Mutations in a nanobody designed against an archaeal glutaredoxin domain

The target is a glutaredoxin domain-containing protein from Candidatus Pacearchaeota; the sequence shown may be one domain of it.

Target sequence: MKIALYSIPNCIHAEAFKIFLKKNNLPHKEIKINNENIHELRKLSFQDKISILKVTKSHGITIFTGFNEYSLNLNIIEHIKKYNPKIRT

Starting nanobody (VHH): EVQLVESGGGLVQAGGSLGLSCSASGLTFYIPESGWYRQAPGKQREFVARIKSDGSTYYADTVKGRFTISRDNAKNTVYLQMNSLKPEDTAVYYCSSGDQFNVFYWGQGTLVTVSS

Predicted starting complex, target first:
């Protein structure tokens, strides 16, 4: 599983993504959005105003448009538990 | 966990037809928008078709009149009917769906090869 944060400058969603990733010990690559790469947001999420998290798995790619902890838990944390079950506690 | 699986790719002769399917599993929410994209070797991924929950459809100019996107909400499946295929339609075709939380899911793709 590979994680990339496409961060817009001064975006509260980008900061929330970073806090979530740090809390869960999930390494990521940060791609800072500028005029040369802003089209990547449009390709991936059909908008260019909100930071996104791109998660690549063996079966596909999931794009989170803005921070939503429910969606992140469902698609990332539950995935890790299923394929890499950790000892309780 | 939501997972998209494309199927129906293969080898087809120019002028022929091919139907692609995109099945979604693990859905517990409403999907307002789905679409097809394609990437030919050495090219950027490009838009092919999109369908919204209200039934509105949108097509790239290069496929308009030849391709039809449709959706079966009961089966959580999106289709792309491709008619009058040309060698330039050769690409890996990707399905994408967005949910009500603006999460977008992409499949692994299915290869379509159109021979002359």
């Amino acid at each position: 599983m590979k994680i990339a944060l496409y961060s817009i400058p001064n975006c509260i969603h980008a900061e929330a993504f970073k806090i979530f990733l740090k809390k869960n010990n999930l390494p990521h690559k940060e791609i800072k959005i500028n005029n040369e790469n802003i089209h990547e947001l449009r390709k991936l999420s059909f908008q260019d105003k909100i930071s996104i998290l791109k998660v690549t798995k063996s079966h596909g790619i999931t794009i989170f448009t803005g921070f939503n902890e429910y969606s992140l838990n469902l698609n990332i944390i539950e995935h890790i538990k299923k394929y890499n079950p950790k000892i309780r506690t | 966990e939501v997972q998209l699986v494309e199927s129906g790719g293969g080898l087809v002769q120019a002028g022929g037809s091919l139907g692609l399917s995109c099945s979604a599993s693990g859905l517990t929410f409403y999907i307002p928008e789905s679409g097809w994209y394609r990437q030919a070797p050495g090219k950027q991924r490009e838009f092919v078709a999109r369908i919204k929950s209200d039934g509105s459809t949108y097509y790239a100019d290069t496929v308009k009149g030849r391709f039809t996107i449709s959706r079966d909400n009961a089966k959580n499946t999106v289709y792309l009917q491709m008619n009058s295929l040309k060698p330039e339609d050769t690409a890996v075709y990707y399905c994408s769906s967005g949910d009500q939380f603006n999460v977008f899911y992409w499949g692994q793709g299915t290869l379509v090869t159109v021979s002359s």

Numbering is sequential along each chain, without an antibody scheme. The target's site centres on a strand running from Gly60 to Thr65, bordered by loop residues such as Phe46 and His59 and helical residues such as Ser45, Tyr70, Leu74 and Asn75. The nanobody's CDR3 and the framework just after it lie along this strand, making backbone hydrogen bonds. All structures and binding effects here are computed rather than measured, and may be mistaken. Each design is made from, and compared with, the best one so far, called the parent.

1. Problem: In the binder's CDR3, Asn102 makes backbone hydrogen bonds with target Thr65, and Tyr105 rests against target Thr62. For the N102Y, Y105L design, indicate the direction of any change in binding. Solution: Downward; predicted binding deteriorates sharply, and the parent stays. The nanobody cannot be placed reliably on the target, and this design alone cannot show which mutation is responsible.

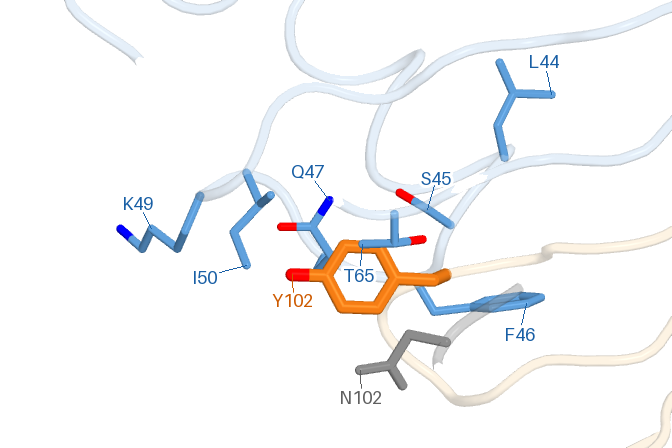
N102Y, laid onto the parent's pose near target Phe46, Gln47 and Thr65, with the old side chain gray, the new one orange and target residues blue. Here and below, any dashes link polar atoms that lie close in one sampled model; the description keeps to bonds found in a majority of the models.

2. Problem: Y105T replaces the CDR3 tyrosine that lies against target Thr62. What is its effect on binding? Solution: Negative. The predicted loss is large, and the mutation is dropped. No dependable binding arrangement emerges, perhaps because threonine is too small to cover the surface that the aromatic ring covers.

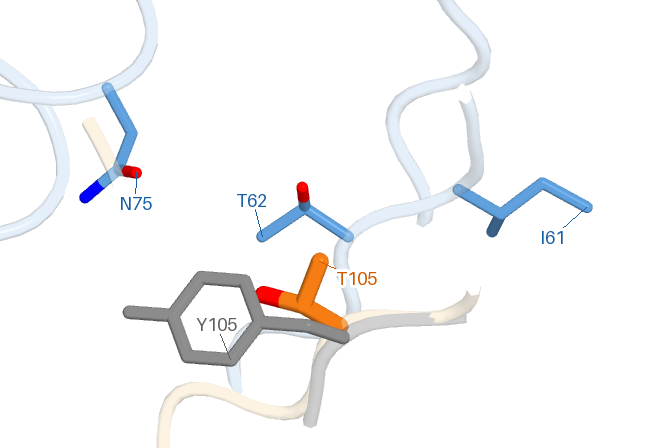
Y105T beside target Ile61, Thr62 and Asn75.

3. Problem: Binder Pro32, in CDR1, has no lasting target contact, while Asn102 bonds through its backbone to target Thr65. Does P32I with N102L leave binding unchanged? Solution: No, predicted binding goes up, and this design becomes the parent. Ile32 still makes no steady contact, while Leu102 keeps the backbone bonds and also packs against Thr65. Leucine may suit that threonine's methyl group, but removing proline could also reshape CDR1, so neither mutation can take sole credit.

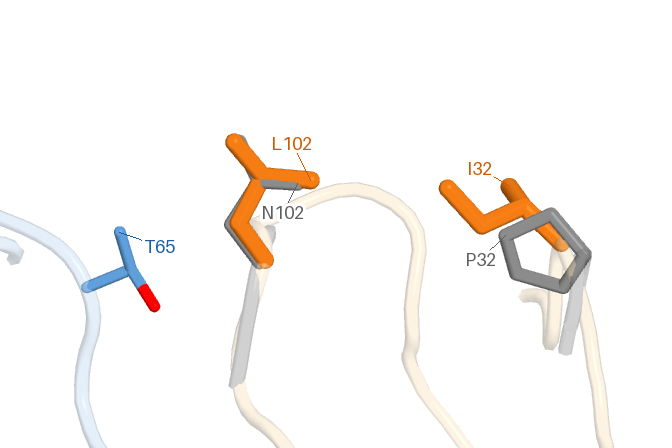
N102L and P32I, shown with target Thr65.

4. Problem: CDR3 Phe104 sits against target Ser45 and Phe46, and its backbone pairs with that of target Ile63. What is the expected affinity change for F104W? Solution: An increase, and the mutation is carried forward. Trp104 keeps those contacts and adds packing against Ile63. Its larger ring system probably fills this mostly nonpolar patch more completely.

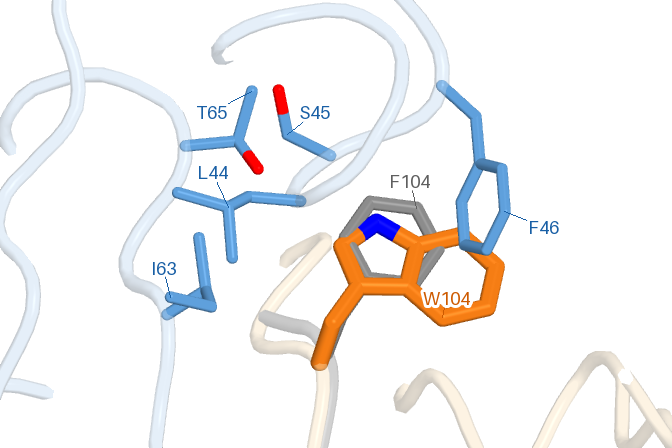
F104W among target Ser45, Phe46 and Ile63.

5. Problem: Y105K puts lysine where the CDR3 tyrosine meets target Thr62. Relative to the parent, is this design a tighter or a looser binder? Solution: Much looser, by prediction, so the parent stands. Lys105 still touches Thr62 and hydrogen-bonds to it and to target Asn75, but binder Phe29 loses contact with target Tyr70 and Leu74. The new bonds apparently cannot make up for losing the ring and the neighbouring packing.

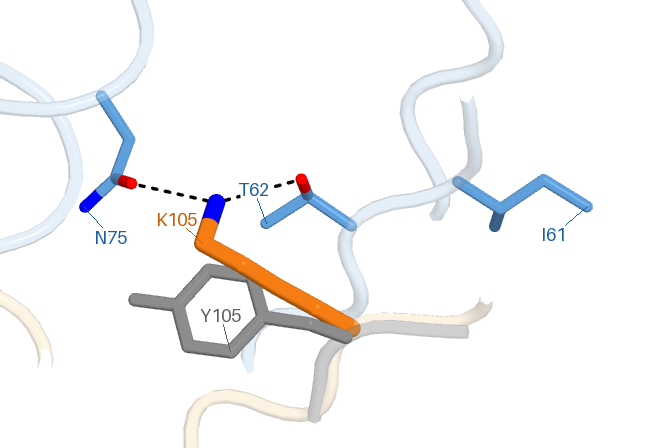
Y105K with target Ile61, Thr62 and Asn75.

6. Problem: CDR3 Val103 packs against target Phe64. Is V103P worth making? Solution: Probably not; binding is predicted to fall steeply, and valine stays. The modelled complex is too uncertain to show new contacts. Proline restricts the backbone and lacks an amide hydrogen, so it may distort the stretch that pairs with the target strand.

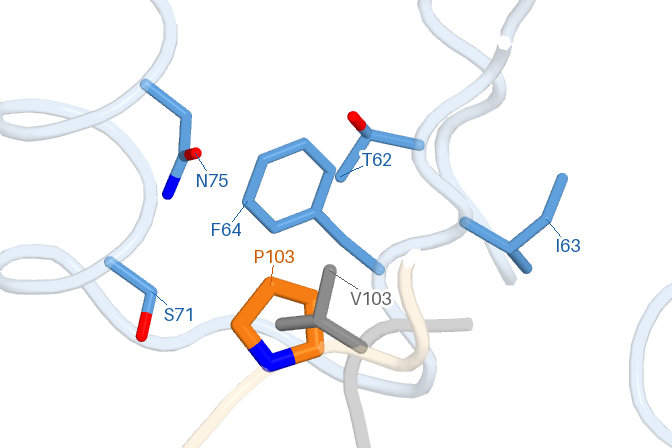
V103P near target Thr62, Phe64, Ser71 and Asn75.

7. Problem: V103L lengthens the same CDR3 side chain against target Phe64. In which direction, if any, does binding move? Solution: Downward; predicted binding is far weaker, and the parent is kept. No trustworthy placement is found. Hydrophobic character alone seems insufficient here: valine's compact, beta-branched shape may both fit the space and favor an extended backbone.

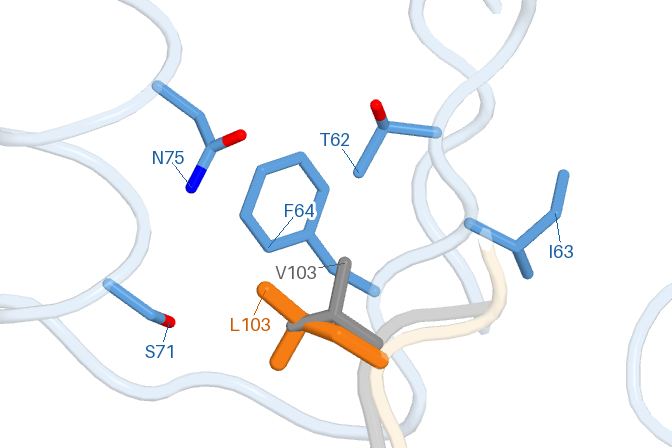
V103L near target Thr62, Phe64, Ser71 and Asn75.

8. Problem: In CDR3, Trp104 contacts target Ser45, Phe46 and Ile63, and Tyr105 contacts target Thr62. What is the effect of W104Q with Y105T? Solution: Negative, and strongly so in the prediction; neither mutation is kept. With two aromatic rings exchanged for smaller polar groups, the model finds no convincing complex. Y105T is damaging alone in design 2, so the share due to W104Q is unknown.

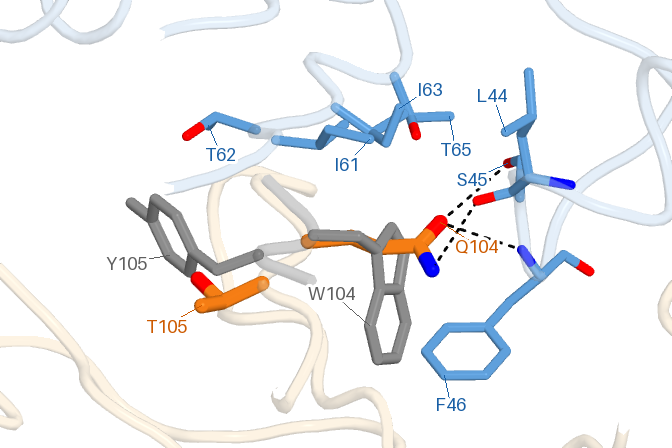
W104Q and Y105T with target Ser45, Phe46, Thr62 and Ile63.

9. Problem: CDR3 Leu102 bonds through its backbone to target Thr65, and Tyr105 leans on target Thr62. Is binding unchanged by L102V with Y105V? Solution: No, predicted binding drops a long way, and the parent remains. Val102 keeps the bonds and packs against Thr65, but Val105 only grazes target Ile61 and Thr62. Lost packing at position 105 is the likelier cause, although the mutations are not separated.

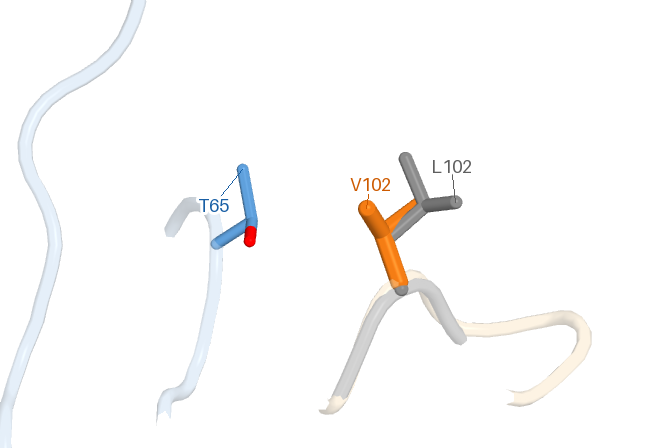
L102V beside target Thr65.

10. Problem: Binder Phe29, in CDR1, lies against the target's helical Tyr70, Ser71 and Leu74. What affinity change is expected for F29H? Solution: None to speak of, so the parent is retained. His29 keeps only the Tyr70 contact, which suggests that phenylalanine's wider reach along this helix brings little net benefit.

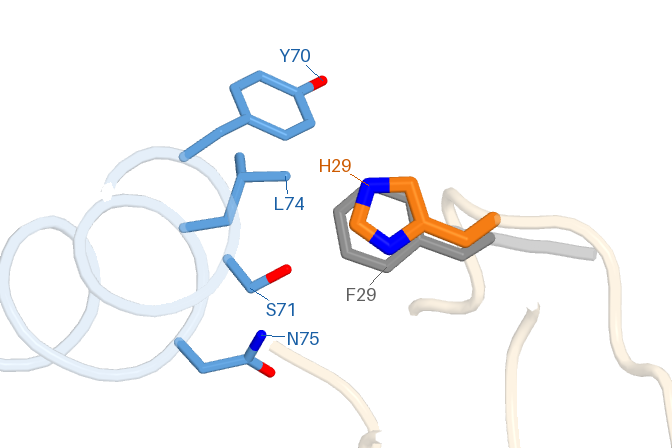
F29H with target Tyr70, Ser71, Leu74 and Asn75.

11. Problem: In this parent's CDR3, Phe101 lightly brushes target Thr65, Asn68 and Ser71, while Val103 meets target Phe64. Does F101L with V103Q give a tighter or a looser binder? Solution: A far looser one is predicted, and the design is set aside. Leu101 just reaches Ser71 and Gln103 still meets Phe64, but binder Leu102 loses its pairing with the backbone of Thr65. A longer, polar residue at 103 may disturb the strand alignment, though F101L could contribute.

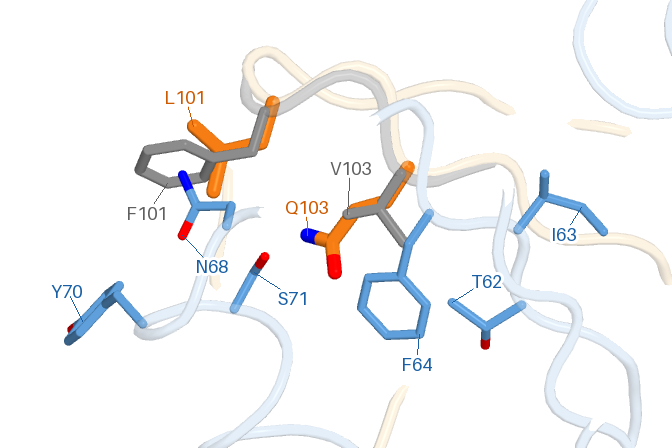
V103Q and F101L with target Phe64, Asn68, Tyr70 and Ser71.

12. Problem: Binder Tyr58, in CDR2, makes no consistent contact with the target. Is Y58D worthwhile? Solution: Not for binding; essentially no change is expected, and the parent stays. Asp58 has no steady contact either, so the position probably lies too far from the interface for its size or charge to matter.

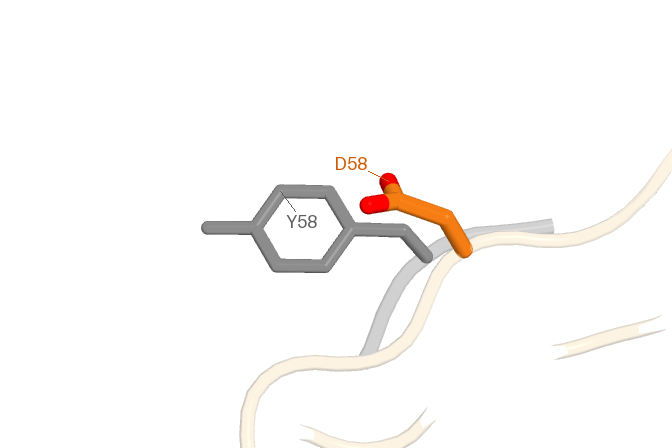
Y58D, with no target residue close enough to be drawn.

13. Problem: CDR3 Trp104 covers target Ser45, Phe46 and Ile63, while Tyr105 touches target Thr62. Give the direction of any binding change for W104F with Y105M. Solution: Downward; computed binding deteriorates greatly, and both mutations are discarded. The complex is too uncertain to read contacts from. W104F reverses the gain of design 4, and flexible methionine may be a poor substitute for a flat ring, but their shares cannot be separated.

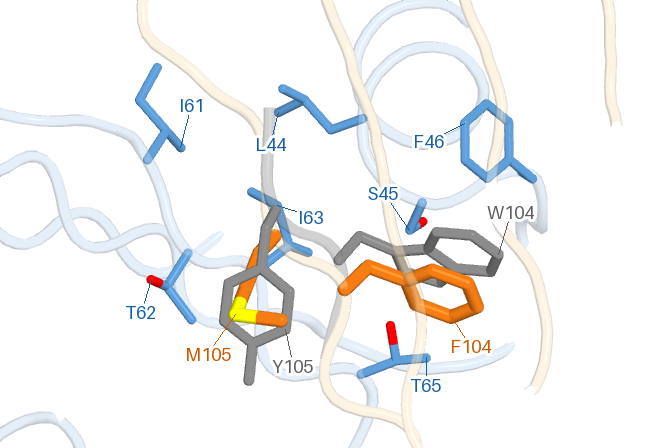
W104F and Y105M with target Ser45, Phe46, Thr62 and Ile63.

14. Problem: F29V shrinks the CDR1 side chain that contacts target Tyr70, Ser71 and Leu74. What verdict describes its effect on binding? Solution: Positive. Predicted binding improves, and this design becomes the parent. Val29 merely skims Leu74, so the contacts do not explain the gain. Since histidine is neutral here, one possibility is that having no ring lets the neighbouring CDR3 settle more comfortably.

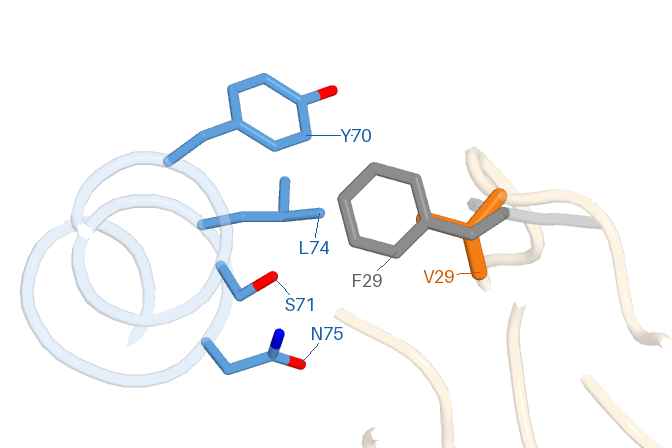
F29V with target Tyr70, Ser71, Leu74 and Asn75.

15. Problem: In this parent, CDR3 Phe101 rests on target Tyr70, and the Leu102 backbone hydrogen-bonds to target Thr65. Does F101R with L102I leave binding as it is? Solution: No, modelled binding goes down sharply, and the parent holds. Ile102 pairs with the Thr65 backbone, while Arg101 leaves Tyr70 and scarcely reaches Thr65. Losing the aromatic contact is a plausible cause, but an effect of isoleucine cannot be excluded.

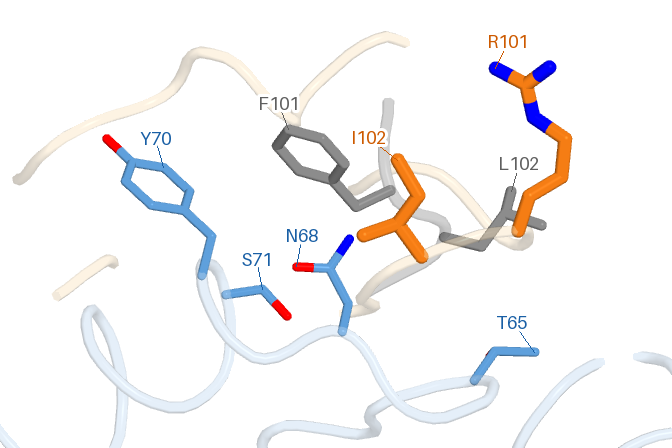
L102I and F101R with target Thr65, Asn68, Tyr70 and Ser71.

16. Problem: Y105L, now on its own, replaces the CDR3 ring lying against target Thr62. What is the expected change in affinity? Solution: A large decrease, so tyrosine stays. Leu105 still packs against Thr62, and binder Trp106 gains a hydrogen bond to the backbone of target Leu44, so the contacts alone do not account for the loss. Together with the threonine and lysine results, it suggests that tyrosine's broad ring, and possibly its hydroxyl, is what matters.

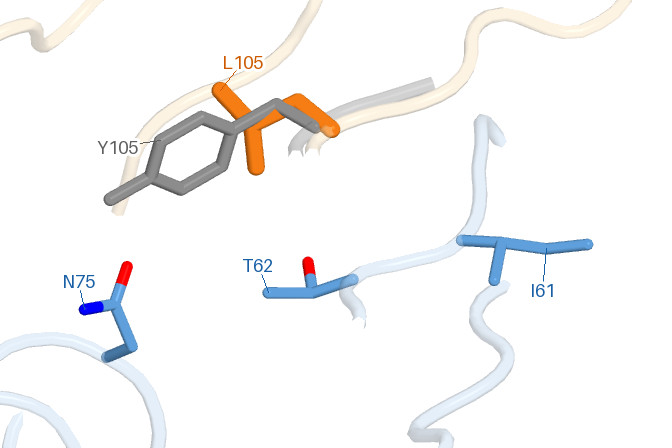
Y105L beside target Ile61, Thr62 and Asn75.

The best overall is design 14, which carries F29V, P32I, N102L and F104W. It is predicted to bind far better than the starting nanobody, and its interface is modelled with confidence.

Final sequence: EVQLVESGGGLVQAGGSLGLSCSASGLTVYIIESGWYRQAPGKQREFVARIKSDGSTYYADTVKGRFTISRDNAKNTVYLQMNSLKPEDTAVYYCSSGDQFLVWYWGQGTLVTVSS

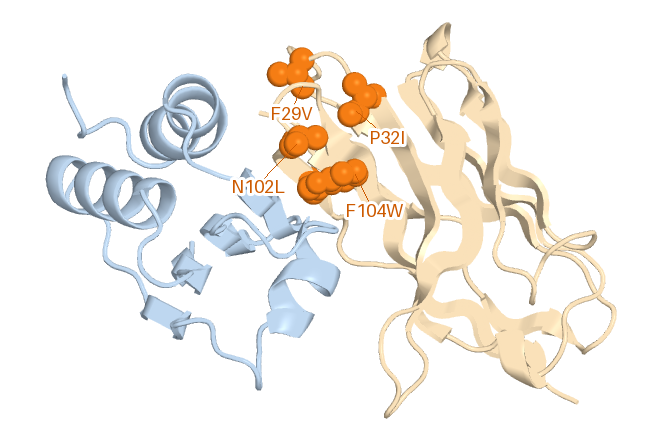
The whole final complex, with the target pale blue, the binder pale orange and the side chains that differ from the start as orange spheres.

The predictions favor a binder that runs along the target's strand, with backbone hydrogen bonds from binder positions 102, 104 and 106 to target Thr65, Ile63 and Ile61, respectively. The preferred side chains are compact valine at 103 against target Phe64, tryptophan at 104 against target Ser45, Phe46 and Ile63, and tyrosine at 105 against target Thr62. Leu102 is favored in company with Ile32, and Phe101 may help by meeting target Tyr70. At binder position 29, small nonpolar valine does better than either ring.

The framework supplies further contacts that no mutation tests. Binder Tyr37 and Trp106 meet target Phe46, Gln3 and Gln108 meet target His59, Arg45 bonds to the backbone of target Lys43, and Glu1 forms a salt bridge with target Lys57. The predictions argue against proline or longer side chains at binder position 103, a smaller residue at 104, and nonaromatic replacements at 105, even one that adds hydrogen bonds.